# Designing an antibody Fv against an actinomycete metal-dependent hydrolase

The target was a metal-dependent hydrolase from an Actinomycetes bacterium, possibly a single domain of the full protein.

Target sequence: MPASVTKKDEPALVREMLDRLERTDPRAPRSDAALLARAEELIAHYLPGLAPPASVRWVSNQQQRWGSCTVGDRTIRITDRLQHSPDFVINCVLLHELVHLQIPNHSQEFHAAMARYPDLARAEAYLEGFTDATTATRQSR

The binding site centred on a loop running from P104 to S107, flanked by helical residues that included H96, H100, Q102, Q108 and H111. It extended across the segment from Q64 to G72 and reached a further helix bearing E124, L127 and E128.

The binder was an antibody Fv, made of a heavy and a light variable domain.

Starting design: VH: EVQLQESGAELMKPGASVKISCKATGYSLTKYGMEWIKQRPGHSLEWIGEILARPTWLYYNEKVKGKVTFTADASSNTAYMQLSSLTSEDSAVYYCARDDDGFDYWGQGTTLTVSS VL: DIELTQSPATLSVTPGDSVSLSCRASQSLQNHLHWYQQKSHESPRLLIKYVSTLESGIPSRFSGSGSGTDFTLSINSVETEDFGVYFCQQGFDIYTTFGGGTKLDIK

Computed backbone of the complex, before any changes:
Amino acid sequence: MPASVTKKDEPALVREMLDRLERTDPRAPRSDAALLARAEELIAHYLPGLAPPASVRWVSNQQQRWGSCTVGDRTIRITDRLQHSPDFVINCVLLHELVHLQIPNHSQEFHAAMARYPDLARAEAYLEGFTDATTATRQSR
Amino acid sequence: EVQLQESGAELMKPGASVKISCKATGYSLTKYGMEWIKQRPGHSLEWIGEILARPTWLYYNEKVKGKVTFTADASSNTAYMQLSSLTSEDSAVYYCARDDDGFDYWGQGTTLTVSS
Amino acid sequence: DIELTQSPATLSVTPGDSVSLSCRASQSLQNHLHWYQQKSHESPRLLIKYVSTLESGIPSRFSGSGSGTDFTLSINSVETEDFGVYFCQQGFDIYTTFGGGTKLDIK
Repeated sequence: MPASVTKKDEPALVREMLDRLERTDPRAPRSDAALLARAEELIAHYLPGLAPPASVRWVSNQQQRWGSCTVGDRTIRITDRLQHSPDFVINCVLLHELVHLQIPNHSQEFHAAMARYPDLARAEAYLEGFTDATTATRQSR
Repeated sequence: EVQLQESGAELMKPGASVKISCKATGYSLTKYGMEWIKQRPGHSLEWIGEILARPTWLYYNEKVKGKVTFTADASSNTAYMQLSSLTSEDSAVYYCARDDDGFDYWGQGTTLTVSS
Repeated sequence: DIELTQSPATLSVTPGDSVSLSCRASQSLQNHLHWYQQKSHESPRLLIKYVSTLESGIPSRFSGSGSGTDFTLSINSVETEDFGVYFCQQGFDIYTTFGGGTKLDIK
């Protein structure tokens, strides 16, 4: 471990390392490979006929949004803050980015596509609660 | 009728921060993306980014990384843009706009002047 | 970033003339190209979405055409209220961009 790490920080650093290993292990349930498989299942169910994305991966440098899509490259990134969130939340965020491969905006058409997801309202409530808890933690420091 | 009403003109000193509001009437801001656009005198339109209000999704132009913060208050149907560490390059008119297959409604613009 | 190049920068015309304004993209946008008008001291106004679809309330003398990387806004028989600046915008990516604008001036 780096010399600047305190003993109080060791469990958080170990968890971060284990999370990175899970993201890269193609057999792990919350890996990048598992995200791509999940994307293909969501397409089959909600977006039939959409060609799969070229890649889907967890990212650690995305703190201001849940996911992102580069339409030209057909690549999708999901914030690793959600790595341990319920499946219905990850599905919502991933579906949001998959819809952008067809609808690269947040118009009525985009919202109609998302509305087909049965757990949409539940996932949105979870994400709003996640944001509220994160904001409260920063302010309480 | 859809309307976006922005806060009034601001005169600020370098290094300060400012928060510009955009109140939506005639629709719920939770149902459309809210865009922010900068226009310096004699220059083109510069997209700053977008906020979805519920749940919060934030899209920032890379050029404004660390400069701009978007927030929204669903209960008042109002979006906010905060600009920090102001410089003369931040002097511009700032618009909010609604995203519905193009930017179909625009605020009246908020003029920000930053002078030493 | 997707770059949009508008030409000419300024176009001086007499009311009654017909004009065409060009927007060229650095990559294919398919049909994800929108046009806006900004009159002096006003906010921009959406004129045309998806290359050729006129917004409600926009006069039929405005039309749009093109595809891929080359797009045109046409005004048939310019009227005095048409003078101002015209911007194209790409909606191909969530990270949208605007062209530099074409100023339509009275001759």

Binder residues carry the prefix H: or L: for the heavy or light chain and are numbered sequentially along each chain. Target residues have no prefix, so H106 is a target histidine. Each round tested a substitution on the baseline, meaning the best design up to that point. All structures and outcomes described here are a model's predictions, plausible but untested by experiment.

## Round 1: H:Y59S

Set against the baseline, H:Y59S gave a tie in predicted binding. In CDR-H2, the tyrosine had rested against R65 and H106 and formed a hydrogen bond with H96, whereas the much shorter serine made no lasting contact with the target. The lost contacts do not explain the tie, which suggested that the ring was dispensable despite its many partners. The tyrosine was retained.

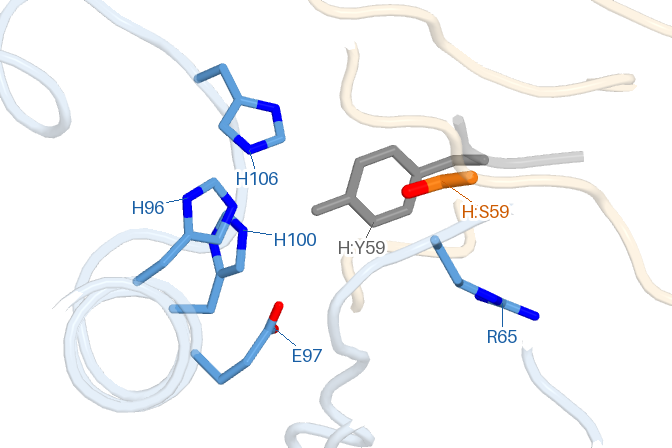
H:Y59S with R65, H96, E97, H100 and H106, showing the old side chain in gray, the new one in orange and target residues in blue. Throughout, dashed lines are the polar contacts of just the one model drawn; the description keeps to bonds found in a majority of the models.

## Round 2: H:D100K

Applied to the baseline, H:D100K strongly disfavored predicted binding. The CDR-H3 aspartate had formed a hydrogen bond with the backbone of Q108, but the lysine variant could not be placed reliably on the target. A carboxylate can accept a hydrogen bond from a backbone amide, while lysine's longer, positively charged side chain cannot, which may account for the result. The aspartate stayed.

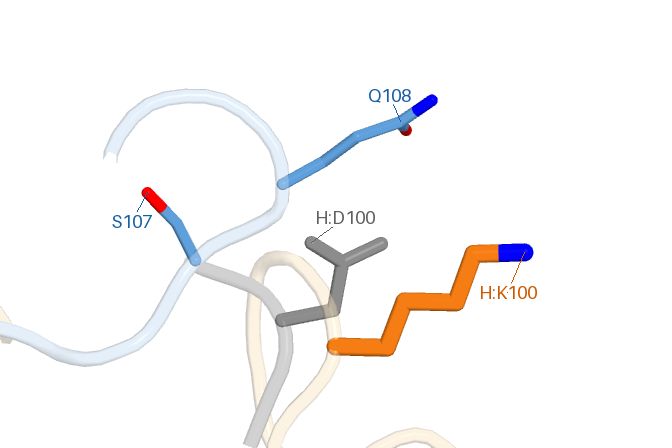
H:D100K beside target residues S107 and Q108.

## Round 3: L:D93W

When the binder carried L:D93W, its predicted affinity fell. The CDR-L3 aspartate had only grazed V71 and P104. Tryptophan lay against T70 and V71, and neighbouring L:I94 gained a backbone hydrogen bond with P104.

The losses appeared on the other chain. H:Y32 no longer packed against Q108, H:E50 no longer packed against H106, and H:D99 lost its hydrogen bond to the H106 backbone. The bulky ring may have shifted the whole Fv, gaining local contact at the expense of the heavy chain's fit. It was not adopted.

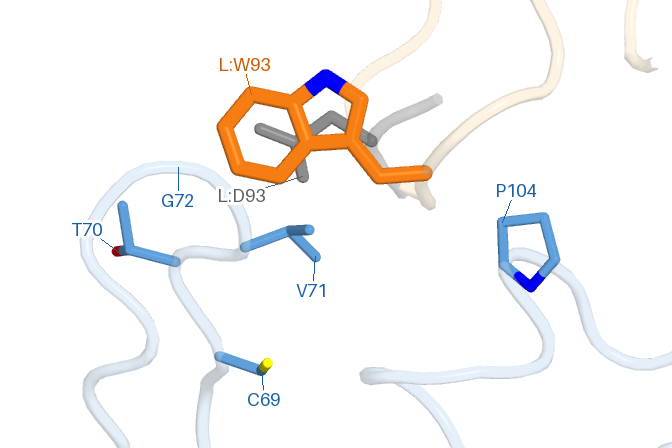
L:D93W with target residues C69, T70, V71, G72 and P104.

## Round 4: H:Y32N

Between H:Y32N and the baseline, predicted binding was about even. The CDR-H1 tyrosine had both packed against Q108 and hydrogen-bonded to it. Asparagine merely brushed H106, S107, Q108 and H111, while H:P55 gained packing against E128. That gain may have offset the loss, or the tyrosine may have contributed little. The baseline was unchanged.

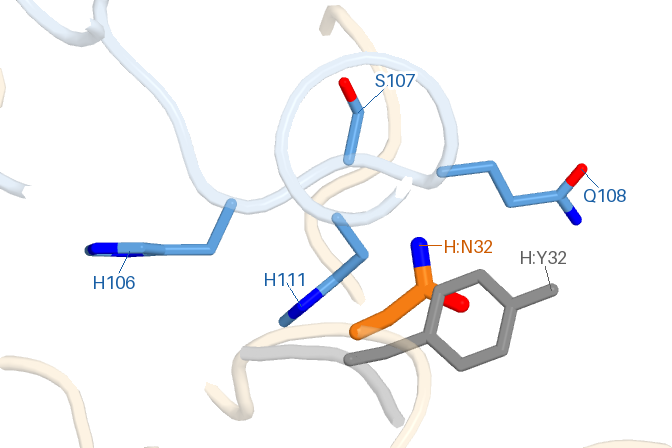
H:Y32N with target residues H106, S107, Q108 and H111.

## Round 5: H:Y59K

Introduced into the baseline, H:Y59K was predicted to weaken binding. Lysine gave up the tyrosine's interactions and made only glancing contact with P104 and H106. New packing appeared between H:L52 and H111, H:D99 and N105, and L:I94 and C69, but H:D99 and H:D100 lost their hydrogen bonds to the backbone of H106 and Q108.

Because serine had been tolerated, removal of the ring was an unlikely cause. More plausibly, a long, positively charged side chain was ill suited to a position near R65 and the target's histidines. The substitution was discarded.

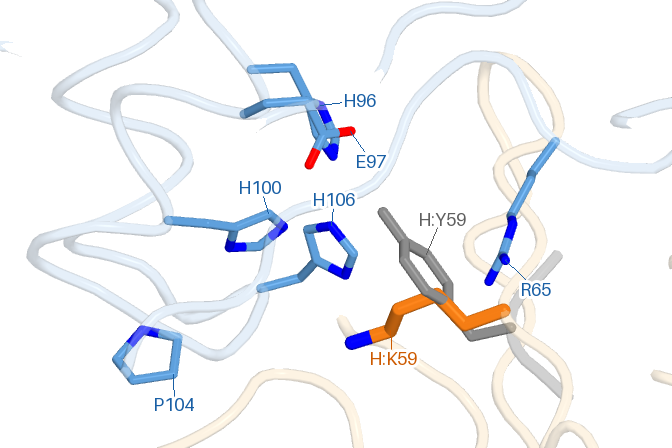
H:Y59K with target residues R65, H96, E97, H100, P104 and H106.

## Round 6: L:G91S

With L:G91S in place, the binder's computed affinity dropped. The CDR-L3 glycine had lightly touched P104, and serine touched N105 just as lightly. Elsewhere, H:Y32 lost its packing against Q108, and the hydrogen bonds from H:D99 and H:D100 to the target backbone again disappeared. Glycine takes up little room and permits unusual backbone angles, so even a small side chain may have disturbed the seating of the neighbouring loops. Glycine was kept.

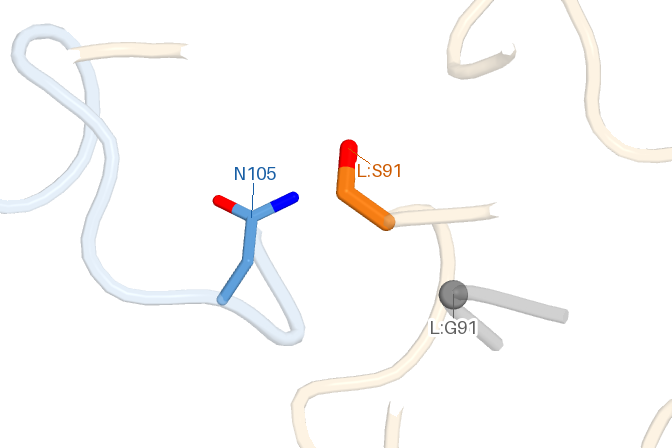
L:G91S beside target residue N105.

## Round 7: H:L52G

In the comparison of H:L52G with the baseline, the predicted advantage went to the baseline. The CDR-H2 leucine had packed against H106, and glycine offered no persistent contact in its place. Removing the side chain probably deprived the histidine of a nonpolar surface to lean on, and may also have loosened the loop. Leucine remained.

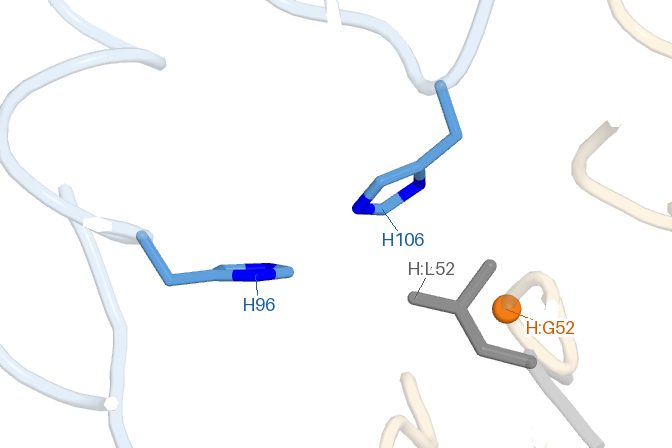
H:L52G with target residues H96 and H106.

## Round 8: H:E50Q

On the baseline, H:E50Q was essentially neutral for predicted binding. Like the original CDR-H2 glutamate, glutamine hydrogen-bonded to H106 and packed against it. The two side chains have nearly the same shape, so reach and hydrogen bonding appeared to matter more here than negative charge. With no clear gain, glutamate was retained.

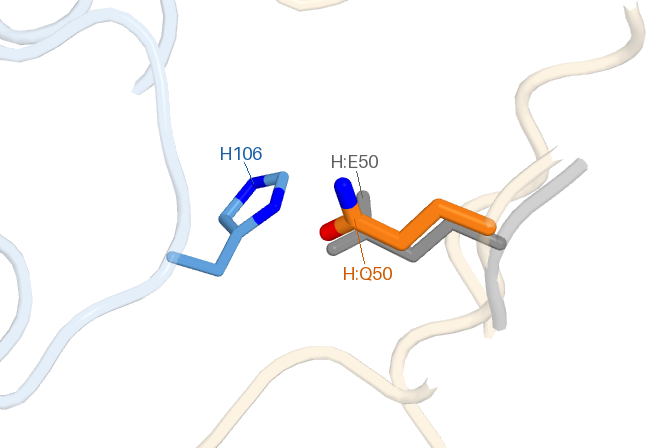
H:E50Q beside target residue H106.

## Round 9: H:G33L

Once the binder carried H:G33L, its predicted affinity fell sharply. The CDR-H1 glycine had sat just within reach of H106, and with leucine there the model found no dependable binding arrangement. The likeliest explanation was steric: where the backbone passes so close to the target, a branched side chain may have nowhere to go. Glycine stayed in the design.

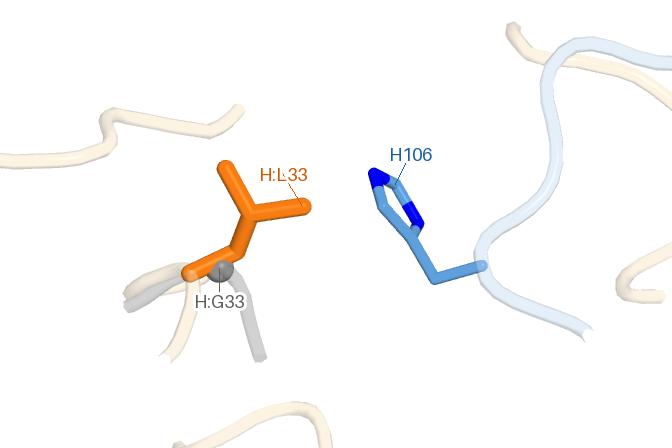
H:G33L beside target residue H106.

## Round 10: H:L52R

Weighing H:L52R against the baseline gave the baseline a large advantage in predicted binding. Leucine had supported H106, whereas the arginine variant had no trustworthy placement on the target. Together with the glycine result, this suggested a need for a nonpolar side chain of moderate size. Glycine probably left a gap, while arginine may have forced too much length and charge into the space. Leucine was again kept.

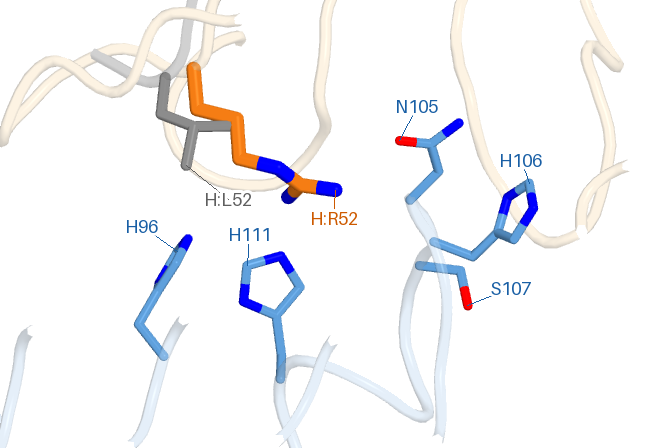
H:L52R with target residues H96, N105, H106, S107 and H111.

## Round 11: L:H32Y

Added to the baseline, L:H32Y favored predicted binding. The CDR-L1 histidine had packed against P104. Tyrosine preserved that contact and also formed a hydrogen bond with the backbone of Q102. Nearby, L:I94 gained packing against N105, while H:D101 lost its hydrogen bond to that residue.

Aromatic rings pack well against proline, and tyrosine's hydroxyl extends beyond the reach of histidine. The benefit probably came from adding a polar contact without sacrificing the packing. This variant became the baseline.

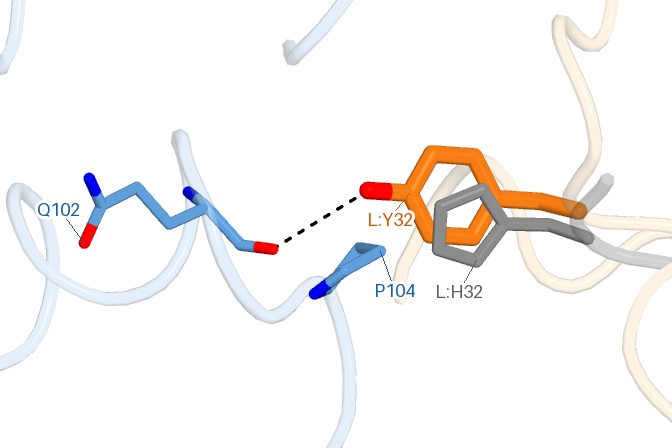
L:H32Y with target residues Q102 and P104.

## Round 12: H:L58A

When the binder took on H:L58A, its expected affinity rose. In the baseline, this CDR-H2 leucine packed against Q64, and the two backbones shared a hydrogen bond. Alanine kept the hydrogen bond and gave up the packing. H:T56 gained a backbone hydrogen bond to E128, while H:Y59 lost its packing against R65.

The useful interaction here seemed to belong to the main chain, and a smaller side chain may have let the loop settle more comfortably. The substitution joined L:H32Y in the new baseline.

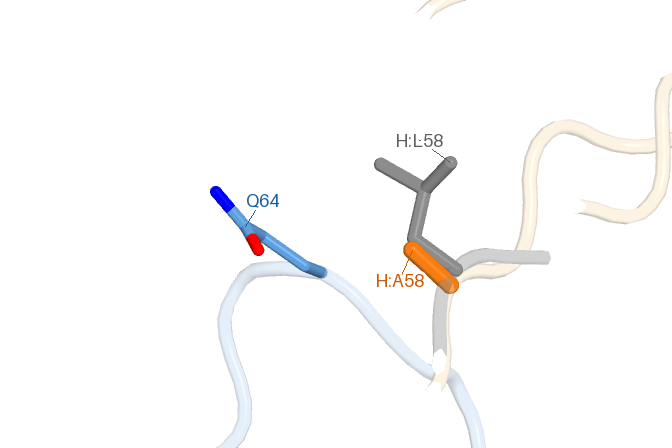
H:L58A beside target residue Q64.

## Round 13: H:A58M

Between H:A58M and the baseline, predicted binding favored the baseline. Methionine kept the backbone hydrogen bond with Q64 and restored side-chain packing against it. H:Y59 regained its contact with R65, and L:I94 packed against H106. These added contacts did not explain the decline. Since both leucine and methionine fared worse than alanine, however, nonpolar bulk beside the polar Q64 appeared to be a liability. Alanine was carried forward.

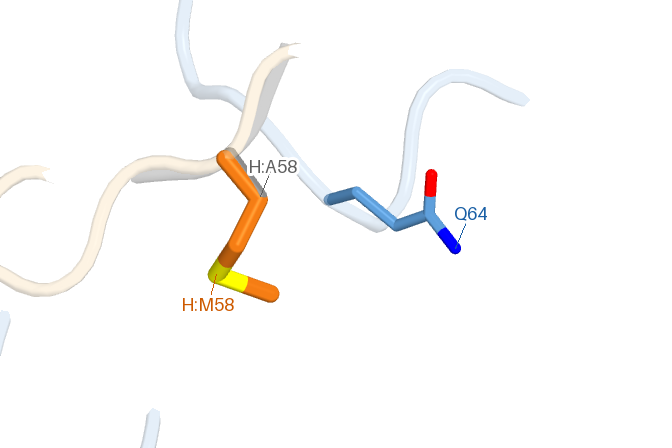
H:A58M beside target residue Q64.

## Round 14: H:Y59S

Applied to the updated baseline, H:Y59S left predicted binding about the same. Tyrosine had hydrogen-bonded to H96 and packed against H106, while serine only skimmed R65. H:T56 gained a hydrogen bond to E128, and H:W57 lost one to the backbone of G67. The result echoed round 1, supporting the inference that this position did not require an aromatic ring. The baseline stood.

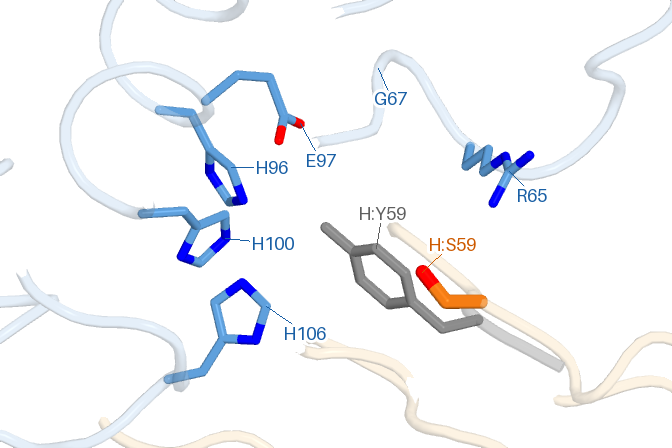
H:Y59S with target residues R65, G67, H96, E97, H100 and H106.

## The final design

The best design combined H:L58A/L:H32Y. It was predicted to bind far better than the starting Fv, and its interface was modelled with confidence.

Final design: VH: EVQLQESGAELMKPGASVKISCKATGYSLTKYGMEWIKQRPGHSLEWIGEILARPTWAYYNEKVKGKVTFTADASSNTAYMQLSSLTSEDSAVYYCARDDDGFDYWGQGTTLTVSS VL: DIELTQSPATLSVTPGDSVSLSCRASQSLQNYLHWYQQKSHESPRLLIKYVSTLESGIPSRFSGSGSGTDFTLSINSVETEDFGVYFCQQGFDIYTTFGGGTKLDIK

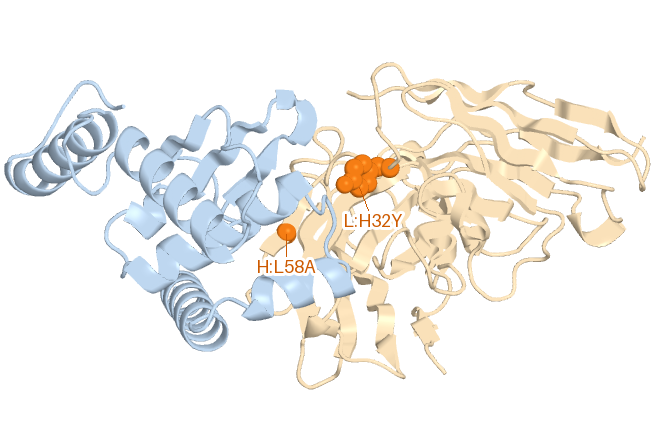
The whole final complex, with the target in pale blue, the binder in pale orange and the side chains that differ from the start as orange spheres.

## What this target wants from a binder

The predictions favored a close fit around the target's P104 to Q108 stretch. H106 was best served by a medium-sized nonpolar side chain at H:52, glycine at H:33, and either glutamate or glutamine at H:50. The aspartates H:D99 and H:D100 bonded to the target backbone, and weaker variants often lost one or both of these bonds. On the light chain, tyrosine was preferred at L:32, where it covered P104 and reached the Q102 backbone.

At the edge of the site, the predictions favored a small residue at H:58, with its backbone bonded to Q64. H:W57 lay against R65, W66, G67, V93 and H96, H:R54 formed a salt bridge with E124, and L:I94 packed against H100, P104 and N105, although none of these binder residues was tested by substitution. H:Y32 tolerated asparagine, and H:Y59 tolerated serine.

The predictions argued against long, positively charged side chains at H:52, H:59 and H:100, against replacing the glycines at H:33 and L:91, and against bulk at H:58 and L:93. Extra packing alone was a poor guide to predicted affinity, and the changes that helped preserved or added hydrogen bonds to the target's backbone.